User: What chemical problem does this site on the conjugative transfer protein MobI(A/C), from Comamonas jiangduensis, pose for an antibody Fv?

Target: MLYHDRSSLLADLALRASTATSQLESILTLPYKQRGDFQEEVESSEFTKVINQLLEYEKCIIRLKAEALCTEYRNQLEEHYLENPHENKTFLYCHVRTKLNNVSIFWFKQRVIPKHKLKTDTSQSAFTQYIRKGTSDKYDLKFASRESVEVKALISYYEEKFAELRSRLTVIGKIKRSIAKTNKA

Starting Fv: VH: EVQLVESGGALVQPGRSLRLSCAASGFTFSDYIMHWVRQAPGKGLEWVSGIKSDGSTAGYADSVKGRFTISRDNAKNSLYLQVNSLRAEDTALYYCVKRDPFIMPDPDDDGGGVYWGQGTLVTVSS VL: DIVMTQFPLSLPVTPGEPASISCRSSQSLSDGDNPVLLDWYLQKPGQSPQLLIYLVSNRASGVPDRFSGSGSGTDFTLKISRVEAEDVGVYYCMQSRVGYTFGQGTRLEIK

Predicted starting complex, target first:
Amino acid sequence: MLYHDRSSLLADLALRASTATSQLESILTLPYKQRGDFQEEVESSEFTKVINQLLEYEKCIIRLKAEALCTEYRNQLEEHYLENPHENKTFLYCHVRTKLNNVSIFWFKQRVIPKHKLKTDTSQSAFTQYIRKGTSDKYDLKFASRESVEVKALISYYEEKFAELRSRLTVIGKIKRSIAKTNKA
Amino acid sequence: EVQLVESGGALVQPGRSLRLSCAASGFTFSDYIMHWVRQAPGKGLEWVSGIKSDGSTAGYADSVKGRFTISRDNAKNSLYLQVNSLRAEDTALYYCVKRDPFIMPDPDDDGGGVYWGQGTLVTVSS
Amino acid sequence: DIVMTQFPLSLPVTPGEPASISCRSSQSLSDGDNPVLLDWYLQKPGQSPQLLIYLVSNRASGVPDRFSGSGSGTDFTLKISRVEAEDVGVYYCMQSRVGYTFGQGTRLEIK
């Protein structure tokens, strides 16, 4: 059976884990000699493998949420400019970058290189200027200080949501590093 | 795949009204701004109107303000244009348009897009 | 309102030769080092318009690299390095800095 609903999948996993834990706790209330042969030869690598898979699943969920939020922000900007066609448009956007086991959520400014600085006479070239976040899970919103009140509010709203997602990614990273240390023989 | 199919164009007399429709599929219609763009026979393109994703606010070209009303029904994935008090200069092929924001750094994605229907022809002639 | 003016309005070209289409806006589309909201569309005979170039110089997906765009301020150019038969149609520039305004179109034809 395929799980199409995240809450349904997680509920099933939680129930199975709770049941198994309750069974083990019952055994642990017995005197040592009465615990029987419940002890199984399950290597810690099997436990670690399961935990790593669950962490990857959560990273995928976070990525899906972050990508949806980036799309929502872009659409909200376009709606703002439909109502305010004479307002100078911002080119501050958000982006989800994914590379092997790494999900990152960035703000950037889309810019162009002035004609007199180009090596050719053929174009003004657009380029991406990523905004520095540093080591924090949340951006300093100074990069948006010159935007209109409405655009600053949009950026602030979405950055609060991104900061929460980055915090969860940070925790996942810490767990994965801790697991890797326990696998050193 | 994004698909936009317009309908409702007809031959009508000046002063009459029509309701143009656009059936949308292949994307989450309720997430996006939608537009109407028209093209008079043998002439260029003219933006007519746009509407927010929830239908709450609309924009209009000066040439149609007060006569045209854009609307949408997100439950039916449909965009509408009520065209009233039609004039000869409103004769055109009317396109339903989905315009995505352009984002340069999207890896492995197209940098946004603009999707057009086939158009529905409105002819205003006595 | 920003008026977009294209020239030439008709452009007969010999296959394999270059083509150049100009677009001029009634006021500057530039805003410092922000992107310039100037796009190019191609409408092939009997078809709906299709996006060709966005933000002055960026090719849309599937557009051959023989198409290039350039310009700033009020003057913009679309170039085709070697015209092919499939390039026949009407080319439009469009600005989206203030509302949405199209140029009147340039009809590219094969001689």

Advisor: The binder must span a glutamate-rich helical face and neighboring strands and loops that mix aromatic and basic side chains. Structures here are computed, and every verdict on binding is likewise predicted rather than measured. Numbering is sequential along each chain; H: and L: mark the binder's heavy and light chains, and unprefixed residues are the target's.

User: What does L:p.Asn34Glu/L:p.Ser96Trp do? L:Asn34 in CDR-L1 rests on Phe91, and L:Ser96 in CDR-L3 makes a backbone hydrogen bond to Lys89.

Advisor: The predicted effect is negative. No reliable pose emerges, leaving the cause open, and the starting Fv remains the working design.

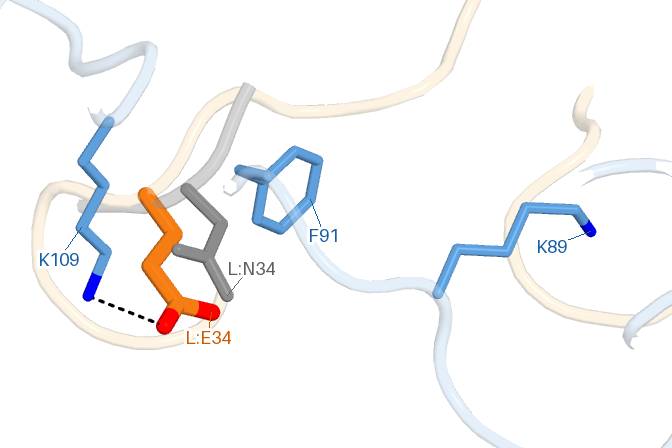
L:p.Asn34Glu is shown near Lys89, Phe91 and Lys109, with the old side chain gray, the new one orange and target residues blue. Only one of the repeated predictions is pictured each time, with dashes for its possible hydrogen bonds; the text follows the consensus of the predictions, so the two can differ.

User: And H:p.Ile33Asn/L:p.Asn34Phe? H:Ile33 in CDR-H1 lies against Glu78 and Glu79.

Advisor: The calculation strongly disfavors it. Its placement is uncertain, but asparagine may cover the glutamates' carbon stems less well than isoleucine.

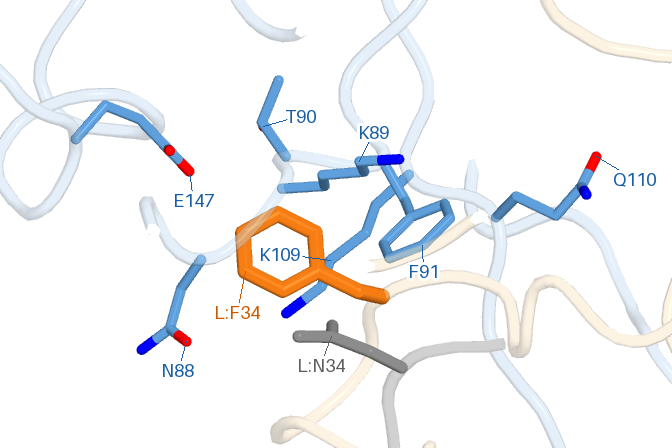
L:p.Asn34Phe is overlaid on the earlier design's pose near Lys89, Phe91 and Lys109.

User: What about H:p.Ile33Tyr/H:p.Pro107Tyr? H:Pro107 in CDR-H3 has no steady target contact.

Advisor: The modelled interaction gets much weaker, with no dependable pose. Tyrosine might crowd the helix, or losing proline might loosen the loop.

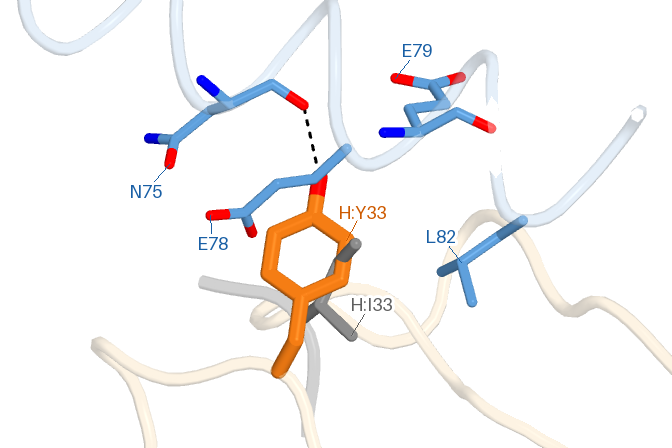
H:p.Ile33Tyr is shown with Asn75, Glu78, Glu79 and Leu82.

User: How does H:p.Phe102Asp/L:p.Asn34Phe fare? H:Phe102 in CDR-H3 grazes Tyr93 and Gln110.

Advisor: It is computed to be very unfavorable. Without a trustworthy pose, contacts cannot explain why.

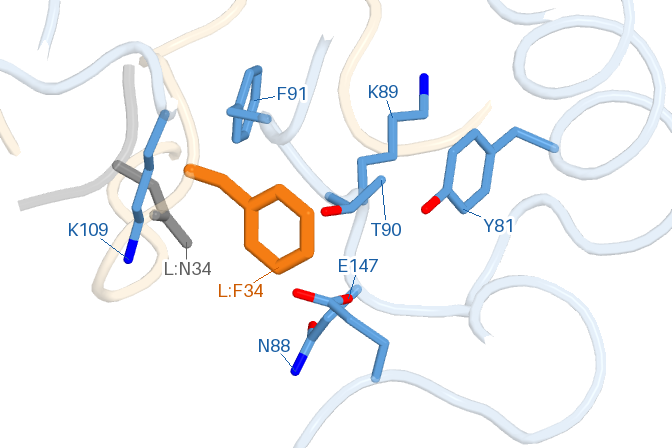
L:p.Asn34Phe is superimposed on the earlier design's pose near Tyr81, Phe91 and Glu147.

User: And H:p.Ile33Thr/L:p.Asn34Phe, changing the contacts with the glutamates and Phe91?

Advisor: The calculation disfavors it. H:Thr33 keeps both glutamate contacts, and L:Phe34 touches Phe91 and Arg146. The loss is smaller than with H:Asn33 in the same background, suggesting that threonine's branched shape better imitates isoleucine.

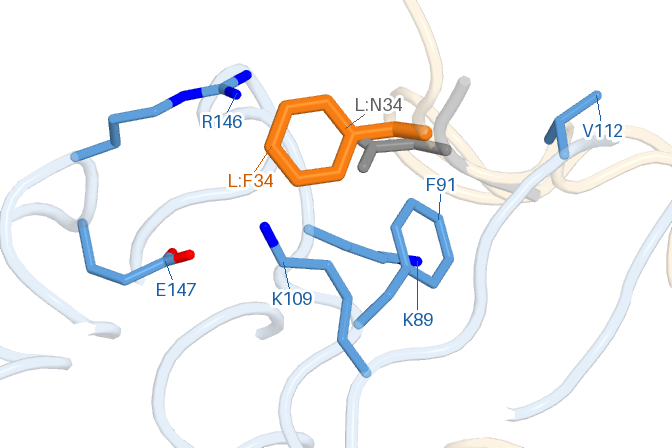
L:p.Asn34Phe is shown with Phe91, Arg146 and Glu147.

User: What of L:p.Asp33Glu/L:p.Tyr100Arg? L:Asp33 forms a salt bridge with Arg111 and a backbone hydrogen bond with Val112; L:Tyr100 in CDR-L3 brushes Glu78.

Advisor: The modelled interaction gets weaker. L:Glu33 keeps the backbone bond but loses the salt bridge, while L:Arg100 approaches the like-charged Lys89. Either could be costly.

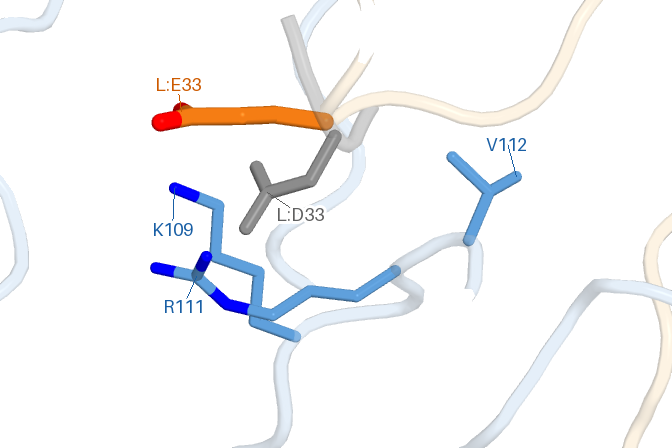
L:p.Asp33Glu is shown with Lys109, Arg111 and Val112.

User: How about H:p.Asp31Ser/H:p.Tyr32Asn? Both residues meet Asn75, H:Asp31 by a backbone hydrogen bond and H:Tyr32 by packing.

Advisor: The predicted effect is positive, and this becomes the working design. H:Ser31 keeps the bond, H:Asn32 only skims Asn75, and the H:Arg99 salt bridge to Glu78 disappears. These contacts do not explain the gain, though removing negative charge near an acidic helix may help.

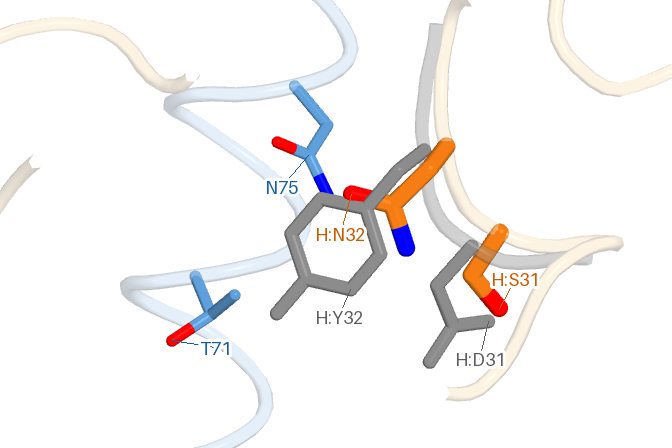
H:p.Asp31Ser/H:p.Tyr32Asn is shown with Thr71 and Asn75.

User: And H:p.Ser31Tyr/L:p.Asp31Pro? H:Ser31 bonds to Asn75, and L:Asp31 lightly touches Asn88.

Advisor: This variant is computed to be unfavorable. H:Tyr31 merely grazes Ala68, Glu72 and Asn75, and L:Pro31 makes no steady contact. The lost backbone bond may contribute.

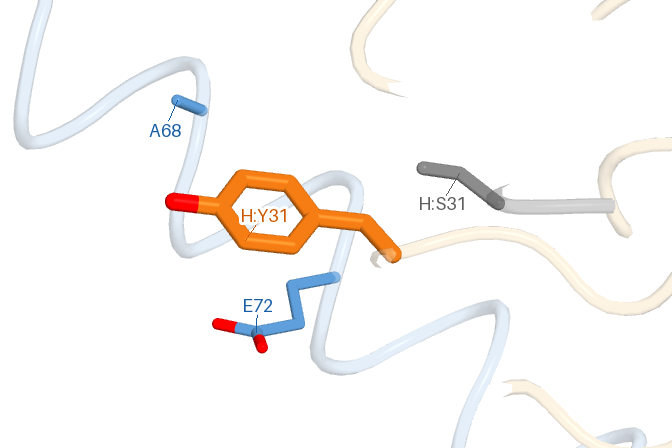
H:p.Ser31Tyr is shown with Ala68 and Glu72.

User: What does H:p.Ser53Gln/L:p.Ser57Asn do? H:Ser53 in CDR-H2 hydrogen-bonds to Glu79 through backbone and side chain; L:Ser57 in CDR-L2 bonds to Ser125.

Advisor: Its predicted effect is strongly negative. The pose is unresolved, but longer side chains may not fit these short-range bonds.

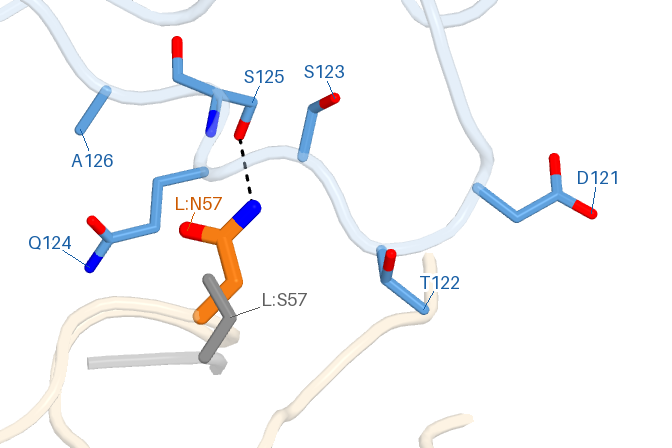
L:p.Ser57Asn is shown with Gln124, Ser125 and Ala126.

User: And L:p.Asp33Glu/L:p.Leu37Phe? L:Asp33 holds Arg111 and Val112, while L:Leu37 sits against Lys89 and Phe91.

Advisor: The calculation heavily disfavors it and yields no reliable pose. Both substitutions add bulk to CDR-L1, which may have little room.

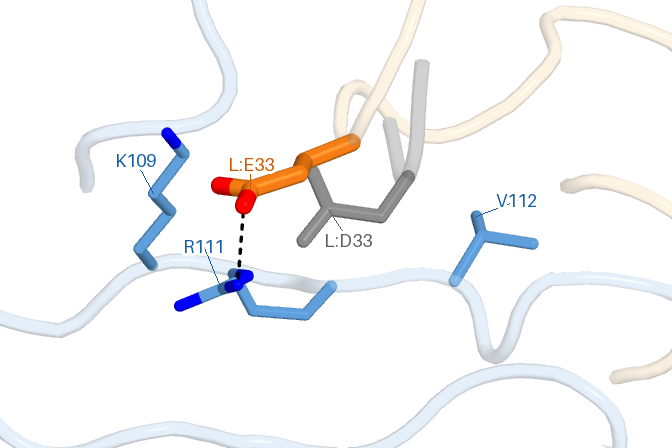
L:p.Asp33Glu is drawn beside Lys109, Arg111 and Val112.

User: What about H:p.Ile51Tyr/L:p.Pro35Tyr? H:Ile51 in CDR-H2 brushes Leu82, and L:Pro35 lies on Phe91 and Gln110.

Advisor: The modelled interaction becomes far weaker. Placement is uncertain; crowding or a reshaped CDR-L1 could be responsible.

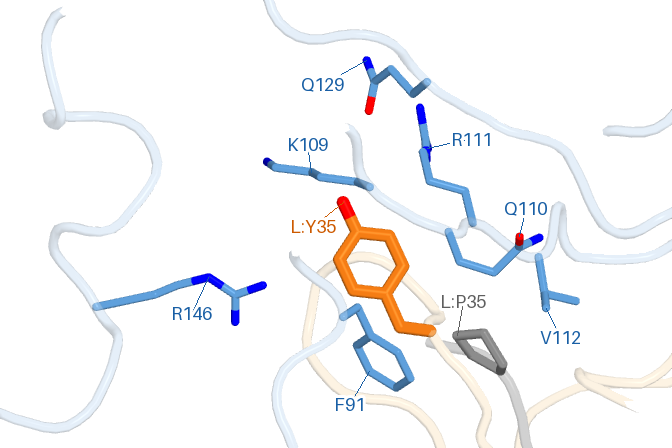
L:p.Pro35Tyr is shown with Phe91, Gln110 and Arg111.

User: How does H:p.Asn32Phe/L:p.Val56Ala fare? H:Asn32 skims Asn75, and L:Val56 in CDR-L2 has no steady contact.

Advisor: It is favored by the calculation and becomes the working design. H:Phe32 packs against Thr71 and Asn75, L:Ala56 stays clear, and L:Tyr100 gains a hydrogen bond to Glu78. The ring's coverage of the helix plausibly helps, although neither substitution is tested alone.

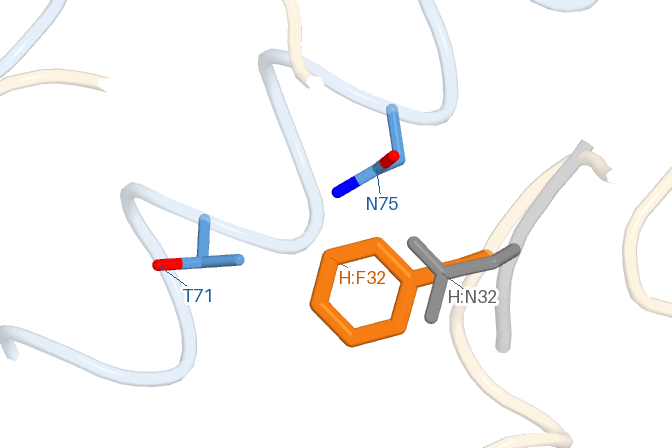
H:p.Asn32Phe is shown with Thr71 and Asn75.

User: And H:p.Gly50Arg/H:p.Pro105Phe? H:Gly50 in CDR-H2 grazes Leu82, and H:Pro105 in CDR-H3 rests on His95.

Advisor: The predicted effect is negative. H:Arg50 packs on Leu82 and bonds to its backbone, and H:Phe105 touches His95 and Phe108, but H:Thr57 loses packing against Glu83. Strain in the loops might outweigh the added contacts.

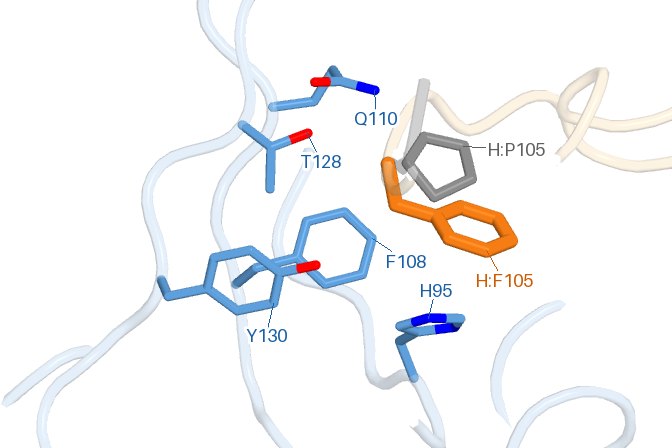
H:p.Pro105Phe is shown with His95, Phe108 and Tyr130.

User: What of L:p.Leu37Phe/L:p.Ser57Tyr? L:Leu37 covers Lys89 and Phe91, and L:Ser57 now just brushes Gln124.

Advisor: The pair is computed to be highly unfavorable. L:Phe37 keeps both contacts and L:Tyr57 reaches Val112, but H:Arg99 ends up near Lys89. The larger rings may shift the interface, bringing these positive charges together.

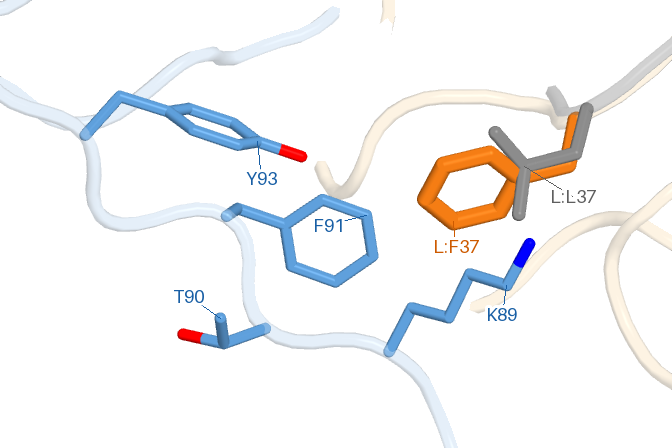
L:p.Leu37Phe is shown with Lys89, Phe91 and Tyr93.

User: And H:p.Ser53Pro/L:p.Asp33Leu, at the residues bonding to Glu79 and to Arg111 and Val112?

Advisor: The calculation strongly disfavors it, giving no dependable pose. Proline lacks serine's hydroxyl and backbone NH, and leucine cannot form a salt bridge, so both polar anchors probably suffer.

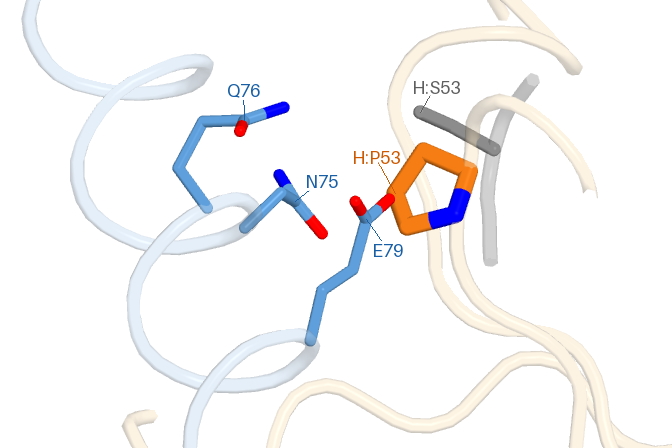
H:p.Ser53Pro is overlaid on the earlier design's pose near Asn75, Gln76 and Glu79.

User: What does H:p.Phe102Leu/H:p.Asp106Glu do? In CDR-H3, H:Phe102 grazes Tyr93, and H:Asp106 only just reaches His95 and Arg97.

Advisor: The modelled interaction gets stronger, making this the working design. H:Glu106 forms a salt bridge with Arg97 and hydrogen bonds with His95 and Tyr130, while H:Pro105 gains backbone bonds to Thr128 and Tyr130. Glutamate's extra reach likely helps, though H:Leu102, without steady contact itself, may also contribute.

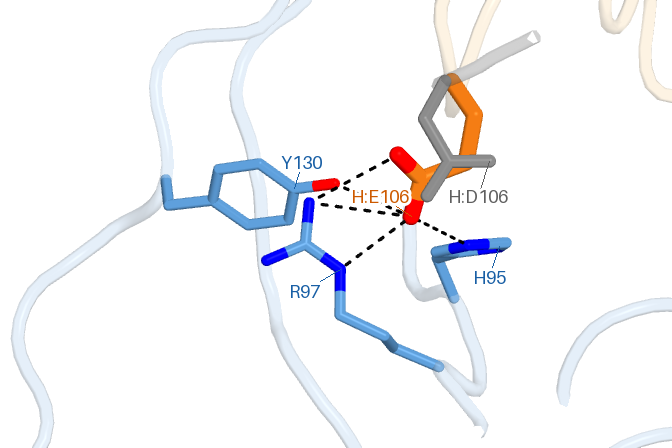
H:p.Asp106Glu is shown with His95, Arg97 and Tyr130.

User: And H:p.Ile33Lys/H:p.Glu106His? H:Ile33 covers Glu78, Glu79 and Leu82; H:Glu106 engages His95, Arg97 and Tyr130.

Advisor: The predicted effect is negative. H:Lys33 keeps the packing and adds a salt bridge to Glu78, while H:His106 rests on His95 and Phe108 without glutamate's polar bonds. That loss may outweigh the new bridge.

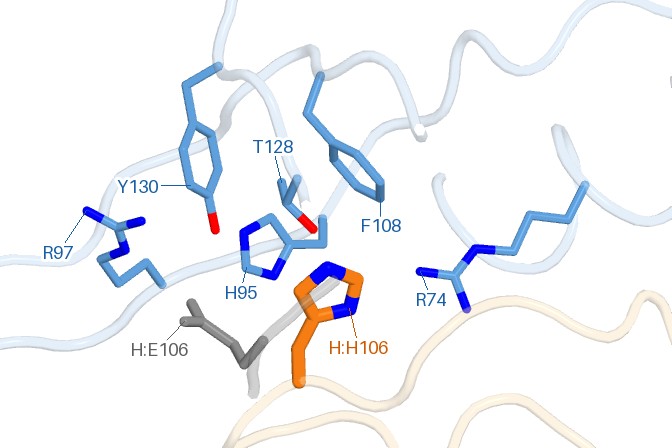
H:p.Glu106His is shown with His95, Arg97, Phe108 and Tyr130.

User: Which design comes out best, and what does this target want?

Advisor: The best carries H:p.Asp31Ser/H:p.Tyr32Phe/H:p.Phe102Leu/H:p.Asp106Glu/L:p.Val56Ala. It is predicted to bind far better than the starting Fv, with moderate confidence in its interface.

Final Fv: VH: EVQLVESGGALVQPGRSLRLSCAASGFTFSSFIMHWVRQAPGKGLEWVSGIKSDGSTAGYADSVKGRFTISRDNAKNSLYLQVNSLRAEDTALYYCVKRDPLIMPEPDDDGGGVYWGQGTLVTVSS VL: DIVMTQFPLSLPVTPGEPASISCRSSQSLSDGDNPVLLDWYLQKPGQSPQLLIYLASNRASGVPDRFSGSGSGTDFTLKISRVEAEDVGVYYCMQSRVGYTFGQGTRLEIK

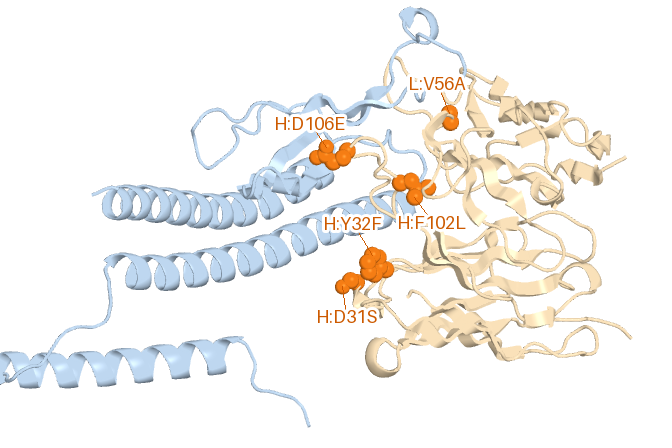
The final complex is shown with the target pale blue, the binder pale orange and side chains differing from the start as orange spheres.

Along the helix, the predictions favor small, neutral H:Ser31, aromatic H:Phe32 over Thr71 and Asn75, branched H:Ile33 across the glutamates, and the H:Ser53 hydroxyl at Glu79. H:Lys52 and H:Arg99, never varied, pair with Glu83 and Glu78.

On the strands, they favor acids of suitable length: long H:Glu106 for Arg97, His95 and Tyr130, and short L:Asp33 for Arg111. H:Pro105 supplies packing and backbone bonds, while L:Asn34, L:Pro35 and L:Leu37 cover Phe91.

They disfavor variants with aromatic rings at those CDR-L1 positions, larger residues replacing H:Ser53 or L:Ser57, or added positive charge near Lys89. Because substitutions come in pairs, these single-position preferences remain inferences.